Nanobody variants against a plant glycosyltransferase

A tryptophan in a loop, flanked by an aspartate and a serine, marked the site on the target, a Core-2/I-branching beta-1,6-N-acetylglucosaminyltransferase family protein from flowering plants (Mesangiospermae). The binder was a 119-residue nanobody. All structures and binding changes here were computed from predicted interfaces, not measured.

Target sequence: MFLTRGPLPLLPLWERFFKGHGKYFSIYVHTDPGYVLNVSSGSPFYGSVLLLDAERRLLANALLEFSNERFILLSESCIPVYNFKTVYNYLVHSGHGFVEAYDDPSRYGRGRYNRRMLPYIWVRQWRKGSQWFEMQRALAAYVVSDTKYHKLFKKYCTPACYPDEHFLPTFINMFHGSMNSNRTVTWVDWSLGGPHPATYSAVNITEGLIQSIRMNQTLCSYNSGVTPICHLFARKFDASALQPLLNLTSRVMEF

Starting nanobody: QGQLVESGGGLVQPGGSLRLSCADAGSTSSGYYMAWYRQAPGKERELVARIFSNGYILYADFVKGRFTISRDNAKSTLYLQMNSLKPEDTAMYYCARRHQHRRYAPYYWGQGTRVTVSA

Computed backbone of the complex, before any changes:
């Protein structure tokens, strides 16, 4: 599933990734036609319930295809860092969803909790996590079939609450925690500390960078064991990164 | 989480060298970067260098080529090799740890070590 604000500038990379695997995937794209107008002064509406609704619609449409078993949310600035066969086997053999969920006691975590969610959601149940998720069919069905907590977030996770960072972590932690790994498979660089992740351009694209994303010095949970493979995708890459990334595919990502 | 403890600061002449160390008494967790920051009197803390858990390094523009960040995972120790020191490098130097994949993750700070560069 692709959540985009415009065209897919990295499309040739993804076409090479998918080449020869047409029996094993379905693609769903949501585009923002640039109609985000009349945004309230200082309003963070681009992180609002509207984004949550777009993700929910993508997930609901993907669920209509009964052969879909795993559901990944990607942006136009995402790349795969492994080949399709590796990604497919990793996700299909996982017994868990990959939705990041953690308790953040700061103003950017618990400080976003609204007491009007009582008695349905308590502050101790409030969780934060990455927007970029992947999950198995059973978990996806629970998320889409929920109306109560979705409406609660639509009503009280406003303004500047970022439901795309709080709904899935909170809901899944409350009701389906045993089905989830509490980690994302999408690598994002938040080291700049601001409201935006780091964006990698053509000058930043090296074999060393991509290998450093693929190679972990520590292990992460996978089923009942551990794996050095923690991320299958990476974000954020701009349009200029396309050609350097294409030059690395066969040698580094093996596709 | 363990406490970060800096060492290796001191008085040095212009053009001299120092090596700062930061002992991480806690485990070096997956998903955390480590960094050196500095703060001169009456100024804000500023990034000097950072190293990600995967080995990726970023330097501030003003220190690139003079300073080298490194990490010894076996000793759970971060280093900053400072060469060609200038009087403007005089500051408290802080070791920091932060989650590199979490939006608005908190900083974990050491107590700092003082570096003085004077003629």
């Amino acid at each position: 599933m692709f959540l985009t604000r415009g065209p897919l500038p990295l499309l040739p990379l993804w076409e090479r990734f998918f080449k020869g695997h047409g029996k094993y995937f379905s693609i769903y794209v949501h585009t923002d036609p640039g109609y985000v107008l009349n945004v309230s002064s200082g309003s963070p509406f681009y992180g609002s319930v509207l984004l949550l609704d777009a993700e929910r619609r993508l997930l609901a449409n993907a669920l209509l295809e009964f052969s879909n078993e795993r559901f990944i949310l990607l942006s136009e600035s995402c790349i795969p860092v492994y080949n399709f066969k590796t990604v497919y086997n990793y996700l299909v053999h996982s017994g868990h969803g990959f939705v990041e969920a953690y308790d953040d006691p700061s103003r950017y975590g618990r400080g976003r909790y609204n007491r009007r969610m009582l008695p349905y959601i308590w502050v101790r149940q409030w969780r934060k996590g990455s927007q970029w998720f992947e999950m198995q069919r059973a978990l996806a069905a629970y998320v889409v079939s929920d109306t109560k907590y979705h409406k609660l977030f639509k009503k009280y996770c406003t303004p500047a609450c970022y439901p795309d960072e709080h709904f899935l972590p909170t809901f899944i932690n409350m009701f389906h925690g045993s089905m989830n790994s509490n980690r994302t498979v999408t690598w994002v660089d938040w080291s700049l500390g601001g409201p935006h992740p780091a964006t990698y351009s053509a000058v930043n694209i090296t074999e060393g960078l991509i290998q450093s994303i693929r190679m972990n010095q520590t292990l992460c949970s996978y089923n009942s064991g551990v794996t050095p493979i923690c991320h299958l995708f990476a974000r954020k890459f701009d349009a200029s990164a396309l050609q350097p990334l294409l030059n690395l595919t066969s040698r580094v990502m093996e596709f | 989480q363990g406490q970060l403890v800096e060492s290796g600061g001191g008085l040095v002449q212009p053009g001299g060298s120092l090596r700062l160390s930061c002992a991480d008494a806690g485990s070096t967790s997956s998903g955390y970067y480590m960094a050196w920051y500095r703060q001169a009197p009456g100024k804000e803390r500023e990034l000097v260098a950072r190293i990600f858990s995967n080995g990726y390094i970023l330097y501030a523009d003003f220190v690139k080529g003079r300073f080298t960040i490194s990490r010894d995972n076996a000793k759970s120790t971060l280093y900053l090799q400072m060469n060609s020191l200038k009087p403007e490098d005089t500051a408290m130097y802080y070791c920091a740890r932060r989650h590199q994949h979490r939006r608005y993750a908190p900083y974990y700070w050491g107590q700092g070590t003082r570096v003085t560069v004077s003629a």

Numbering ran sequentially along each chain, without an antibody scheme. Initially, CDR1 and CDR2 met target Ser191, CDR2 also reached the helix bearing Leu209 and Ser212, and CDR3 lay against target Trp190 and its surroundings.

The first candidate combined Arg102→Tyr and Tyr104→Trp in CDR3. Binder Arg102 had rested on target Tyr102, and binder Tyr104 on target Tyr108 and Pro195. According to the prediction, the pair made the binder worse at holding the target. No reliable pose emerged. The bulkier rings may have fitted poorly, but neither could be blamed alone.

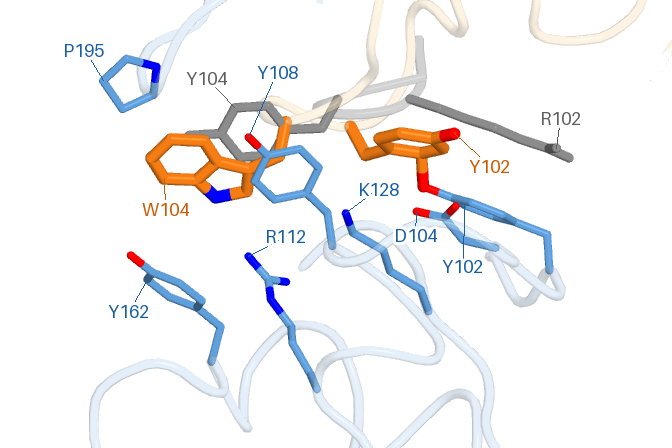
Arg102→Tyr and Tyr104→Trp near target Tyr102, Tyr108 and Pro195, with old side chains gray, new ones orange and target residues blue. Throughout, dashed lines are the polar contacts of just the one model drawn; a bond that most other predictions lack is treated as absent in the text.

Next came Phe52→Leu in CDR2 and His101→Gln in CDR3. The phenylalanine had lain against target Asp189 and Ser191, while the histidine touched target Trp187 and hydrogen-bonded to the Val188 backbone. This variant's predicted affinity rose above the running best, and both mutations were carried forward. Gln101 kept the histidine's contacts, and Leu52 settled against target Trp187. Binder Arg50 gained a salt bridge to target Asp189 and shifted its packing from Ser191 to Leu192, while binder Tyr56 gained a hydrogen bond to target Thr206. The smaller leucine may have opened access to the aspartate, though neither mutation was tested separately.

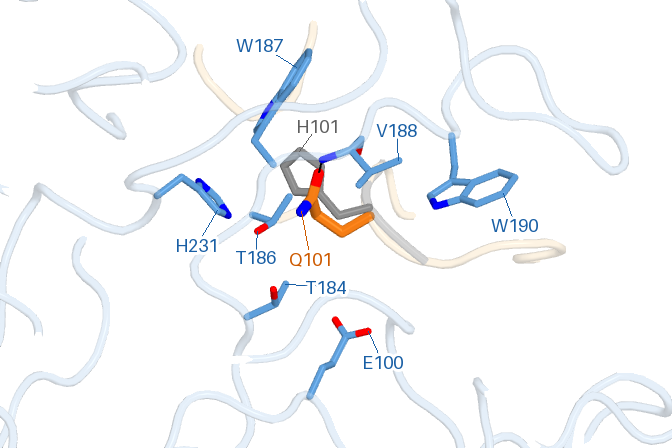
His101→Gln beside target Glu100, Trp187, Val188 and Trp190.

Tyr33→Asn in CDR1 was paired with Arg102→Leu in CDR3. The tyrosine had leaned on target Ser191 and hydrogen-bonded to its backbone, and the arginine had contacted target Tyr102. Under these mutations, computed affinity went down sharply. The binder could not be placed with confidence, leaving the cause unresolved.

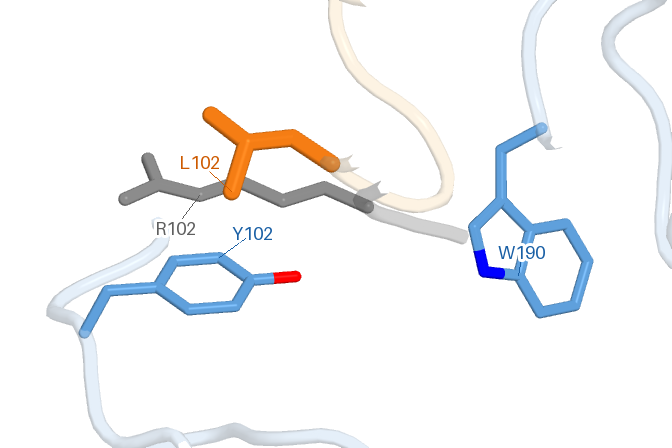
Arg102→Leu beside target Tyr102 and Trp190.

Arg103→Gly removed a CDR3 side chain that formed a salt bridge with target Glu165, lay against Trp190 and Pro195, and hydrogen-bonded to the Pro195 backbone. The arginine's own backbone bonded to target Lys128. The prediction made this binder worse at holding the target. There was no dependable pose, but glycine offers neither charge nor packing surface and may also have loosened the loop.

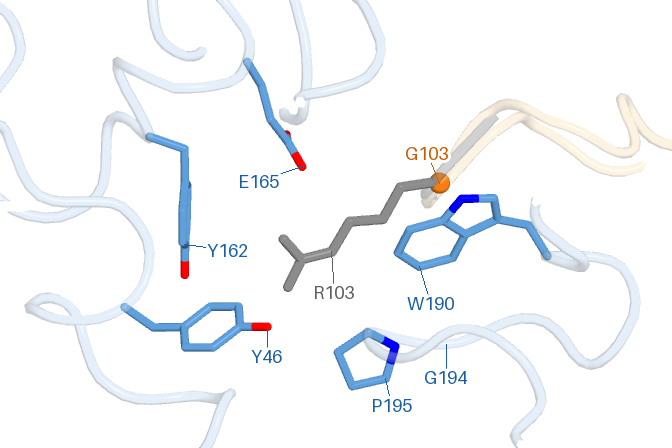
Arg103→Gly among target Glu165, Trp190 and Pro195.

Arg98→Glu reversed the charge of a CDR3 residue that only grazed the target loop from Trp190 to Gly194. The variant's modelled affinity sank far below the running best. No trustworthy pose resulted, and such faint contacts did not explain the loss. Possibly a new negative charge was unwelcome near the loop carrying target Asp189.

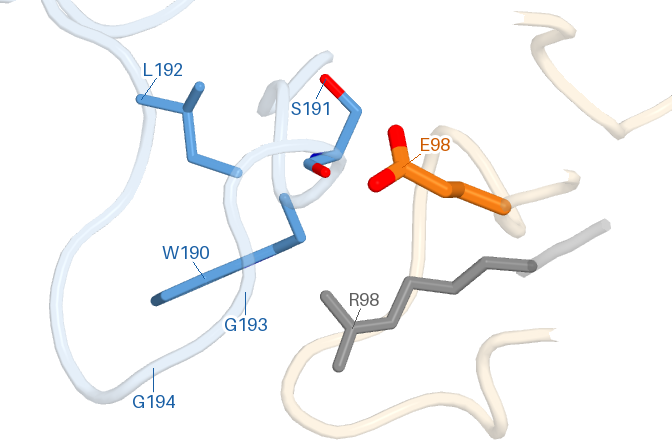
Arg98→Glu along the target loop from Trp190 to Gly194.

Tyr33→Ser removed the CDR1 ring that rested on target Ser191 and bonded to its backbone. Under this mutation, predicted affinity went up, and Ser33 joined the running best. The serine scarcely reached Ser191, but binder Gln100 gained a hydrogen bond to target Asp189. A smaller residue may have let CDR3 settle more closely. If so, the earlier loss with Asn33 owed more to the accompanying Leu102, or to something particular to asparagine.

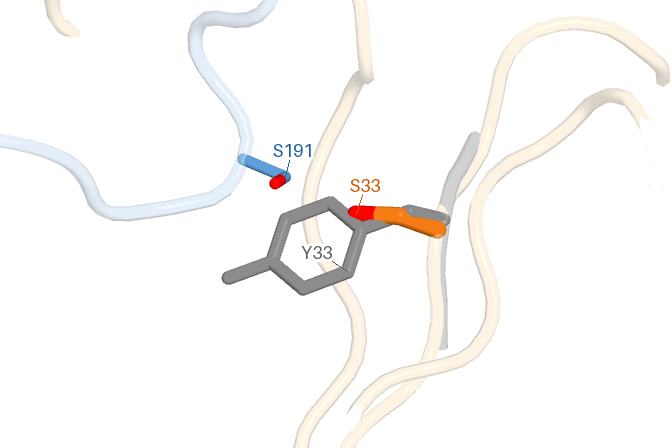
Tyr33→Ser beside target Ser191.

His99→Ile and Gln101→Tyr were tried together in CDR3. The histidine had only brushed target Trp190, while the glutamine touched target Trp187 and bonded to the Val188 backbone. According to the prediction, the pair weakened the binder's hold. Ile99 found no stable contact, and Tyr101 merely skimmed target Glu100, Val188 and Trp190. Binder Gln100 lost its bond to target Asp189, and binder Arg98 no longer rested on target Gly193. The tyrosine may have been too large, although the isoleucine could also have shifted the loop.

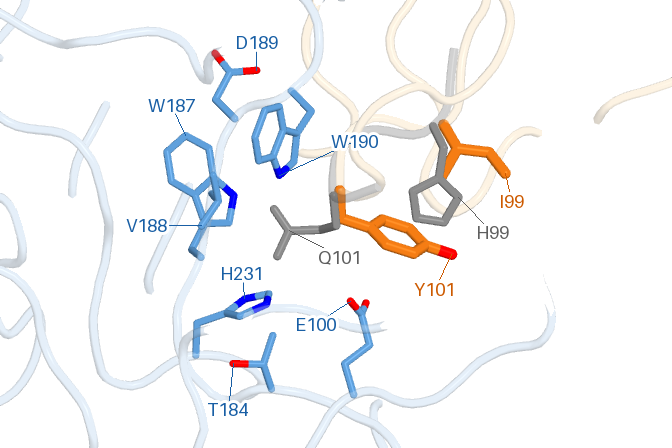
His99→Ile and Gln101→Tyr near target Glu100, Trp187, Val188 and Trp190.

Arg50→Ile replaced the CDR2 residue that paired with target Asp189, hydrogen-bonded to Ser191 and lay against Leu192. The variant's expected affinity fell below the running best. Isoleucine made only glancing contact with Ser191 and Leu192. A new hydrogen bond from binder Tyr107 to the target Gly193 backbone apparently could not make up for the arginine's charge and reach.

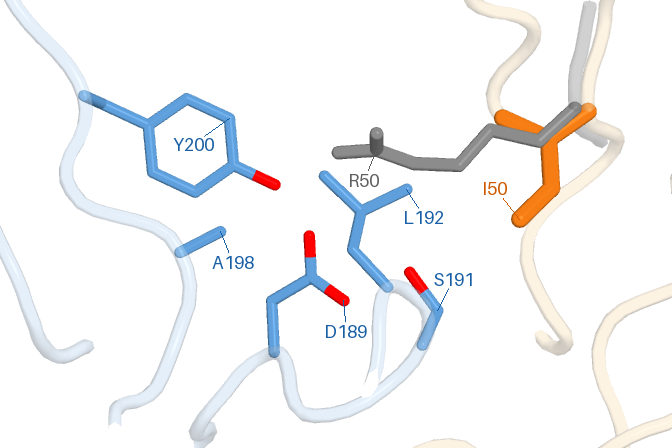
Arg50→Ile facing target Asp189, Ser191 and Leu192.

Another CDR3 candidate joined Gln100→Asn with Tyr104→Leu. The glutamine had bonded to target Asp189 and, backbone to backbone, to Trp190. The tyrosine had covered target Tyr108, Gly194 and Pro195. Under this pair, computed affinity held steady, and neither mutation was kept. Asn100 retained only the backbone bond, while Leu104 covered the same patch, suggesting that a ring was not essential there. Binder Gln101 moved its hydrogen bond from target Val188 to Trp187, binder Tyr107 bonded to the target Gly193 backbone, and binder Arg103 approached the like charge of target Arg112. Gains and losses may have cancelled.

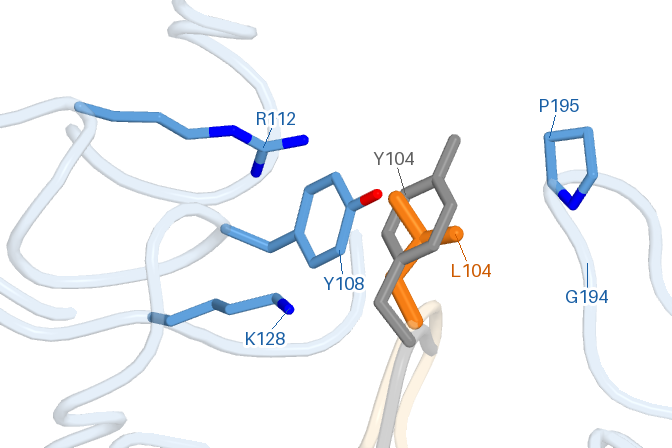
Tyr104→Leu beside target Tyr108, Gly194 and Pro195.

Ser30→Lys lengthened a CDR1 residue that by now hardly touched target Thr218. The prediction left the binder no better or worse at holding the target, so the serine stayed. Lysine did lie against Thr218, but this seemingly peripheral contact probably added little.

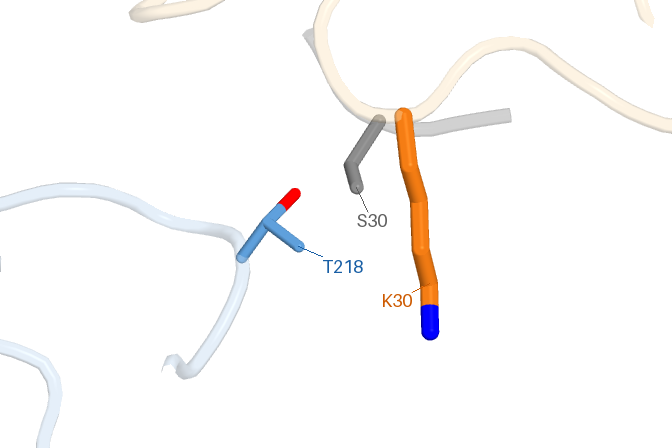
Ser30→Lys beside target Thr218.

Leu52→Thr came with Arg103→Trp. The leucine had rested on target Trp187, and the arginine had engaged target Lys128, Glu165, Trp190 and Pro195. This variant's predicted affinity dropped far below the running best. It gave no reliable pose. Tryptophan cannot form the salt bridge and threonine offers less nonpolar surface, so either or both could have contributed.

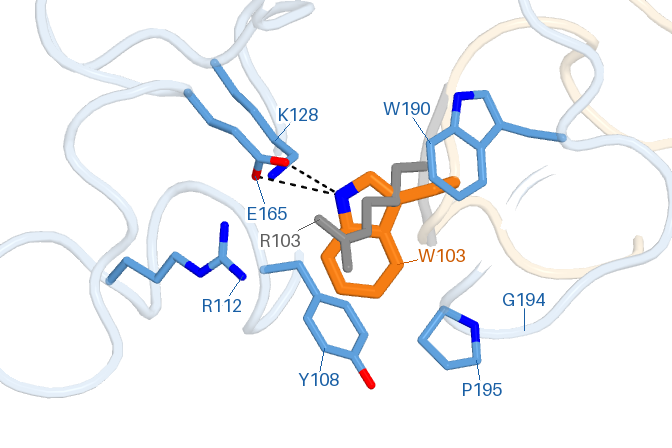
Arg103→Trp among target Lys128, Glu165, Trp190 and Pro195.

Arg98→Ile and Arg103→Leu made two CDR3 positions nonpolar. In the running best, Arg98 bonded to the target Trp190 backbone and touched Gly193, while binder Arg103 still paired with target Glu165. Under these mutations, modelled affinity went down steeply. No pose was dependable. Loss of the salt bridge was a plausible cause, but the share due to Ile98 was unknown.

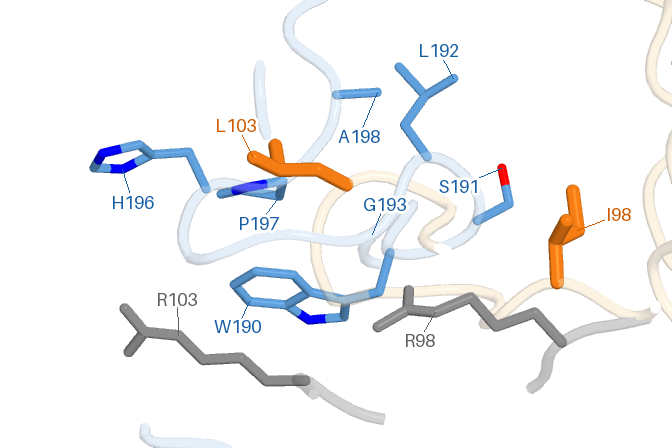
Arg98→Ile and Arg103→Leu, laid onto the earlier design's pose, near target Trp190, Ser191 and Gly193.

Arg50→Met and Arg103→Tyr replaced the binder's partners for target Asp189 and Glu165, respectively. According to the prediction, they made the binder much worse at holding the target. Its placement was uncertain, but the result fitted the losses seen when either arginine was replaced alone.

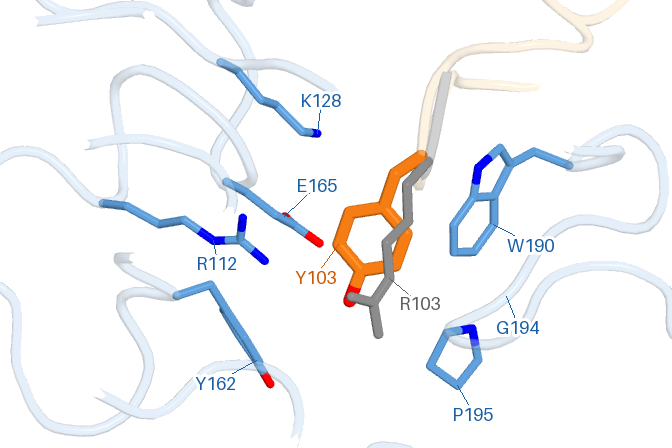
Arg103→Tyr among target Tyr162, Glu165, Trp190 and Pro195.

Arg50→Glu was combined with Arg102→Tyr. The first arginine had engaged target Asp189, Ser191 and Leu192, and the second target Tyr102. The variant's computed affinity sank far below the running best. Without a credible pose, repulsion between binder Glu50 and target Asp189 remained an inference, and the other mutation may have added to the cost.

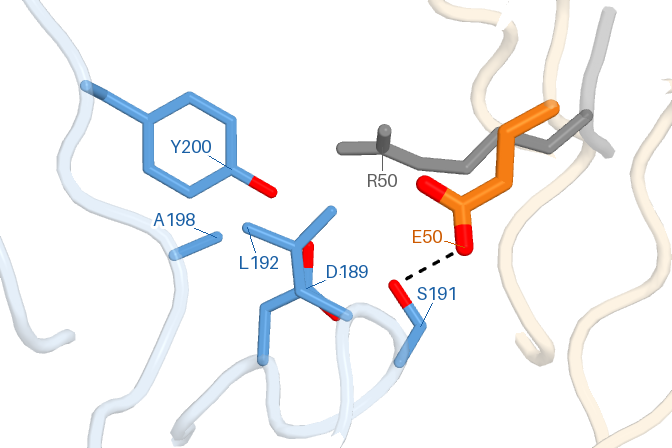
Arg50→Glu facing target Asp189, Ser191 and Leu192.

Tyr104→Phe took the hydroxyl off the CDR3 ring lying on target Tyr108, Gly194 and Pro195. Under this mutation, predicted affinity held steady, and the tyrosine was retained. Phenylalanine contacted target Tyr108, Arg112, Tyr162 and Pro195, and binder Arg103 also reached Tyr162. As with leucine, nonpolar packing seemed to be enough.

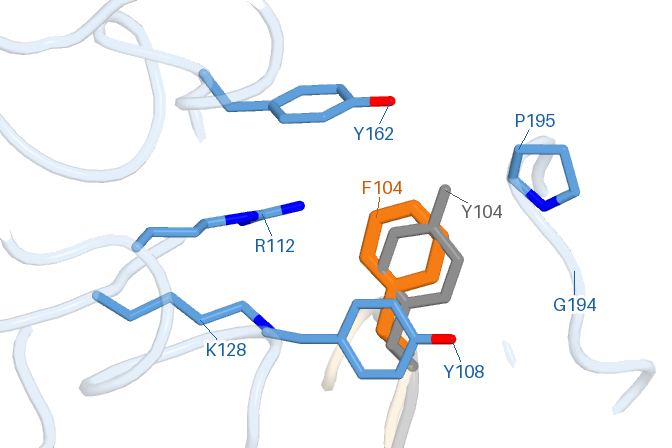
Tyr104→Phe among target Tyr108, Arg112, Tyr162 and Pro195.

Arg98→Gly and Tyr107→Leu changed both flanks of CDR3. The arginine had bonded to the target Trp190 backbone and touched Gly193, and the tyrosine had bonded to the target Leu192 backbone. According to the prediction, the pair made the binder better at holding the target, and both were kept. Gly98 only brushed target Ser191, while Leu107 nestled against target Leu192 and Gly193. Binder His99 gained a backbone-to-backbone bond with target Ser191. Binder Gln101 left target Trp187 and Val188 to touch and hydrogen-bond with Glu100. Reduced bulk may have let the loops fit together more closely, though the credit could not be divided.

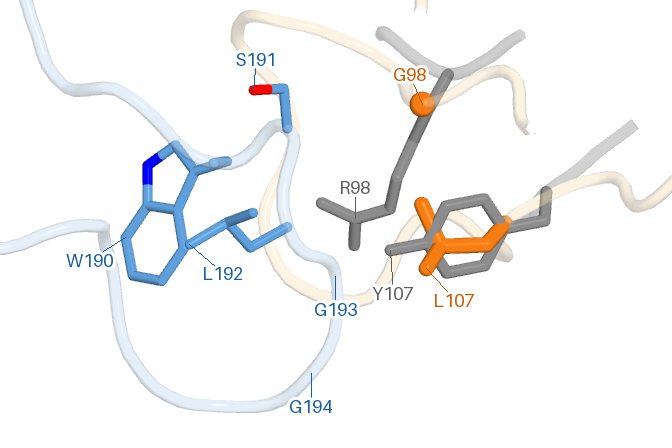
Arg98→Gly and Tyr107→Leu along target Trp190, Ser191, Leu192 and Gly193.

That candidate was the best overall, with predicted binding far better than the start. It carried Tyr33→Ser, Phe52→Leu, Arg98→Gly, His101→Gln and Tyr107→Leu.

Final nanobody: QGQLVESGGGLVQPGGSLRLSCADAGSTSSGYSMAWYRQAPGKERELVARILSNGYILYADFVKGRFTISRDNAKSTLYLQMNSLKPEDTAMYYCARGHQQRRYAPLYWGQGTRVTVSA

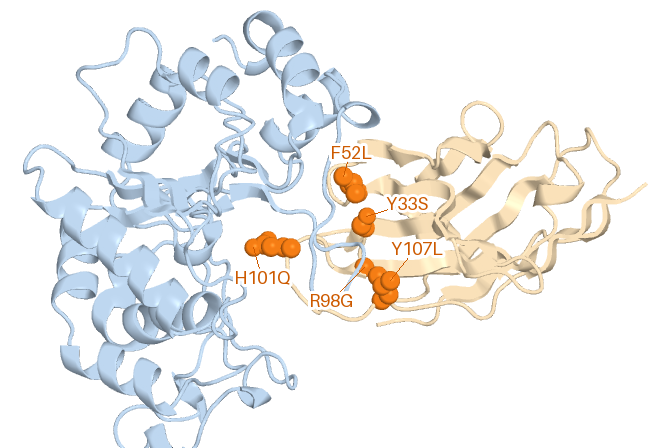
The whole final complex, with the target pale blue, the binder pale orange and side chains that differ from the start as orange spheres.

The predictions favored a binder that followed the target loop from Asp189 to Pro195 and met nearby acids with arginines: binder Arg50 for target Asp189, and binder Arg103 for target Glu165. Binder positions 99 to 101 supplied backbone hydrogen bonds to that loop, with glutamines at 100 and 101 reaching target Asp189 and Glu100. Binder Asn54 and Tyr56 contacted the helix around target Ser212 but were never varied. Arg102 seemed worth keeping, although it was only ever changed alongside another residue.

Elsewhere on the binder, the predictions favored a small serine at 33 and, as pairs, Leu52 with Gln101 and Gly98 with Leu107. Position 104 appeared to want a moderately sized packing group, accepting tyrosine, phenylalanine or, in a paired change, leucine. They argued against replacing Arg50 or Arg103, against glutamate at 98 and, less certainly, against tyrosine at 101 or tryptophan at 104.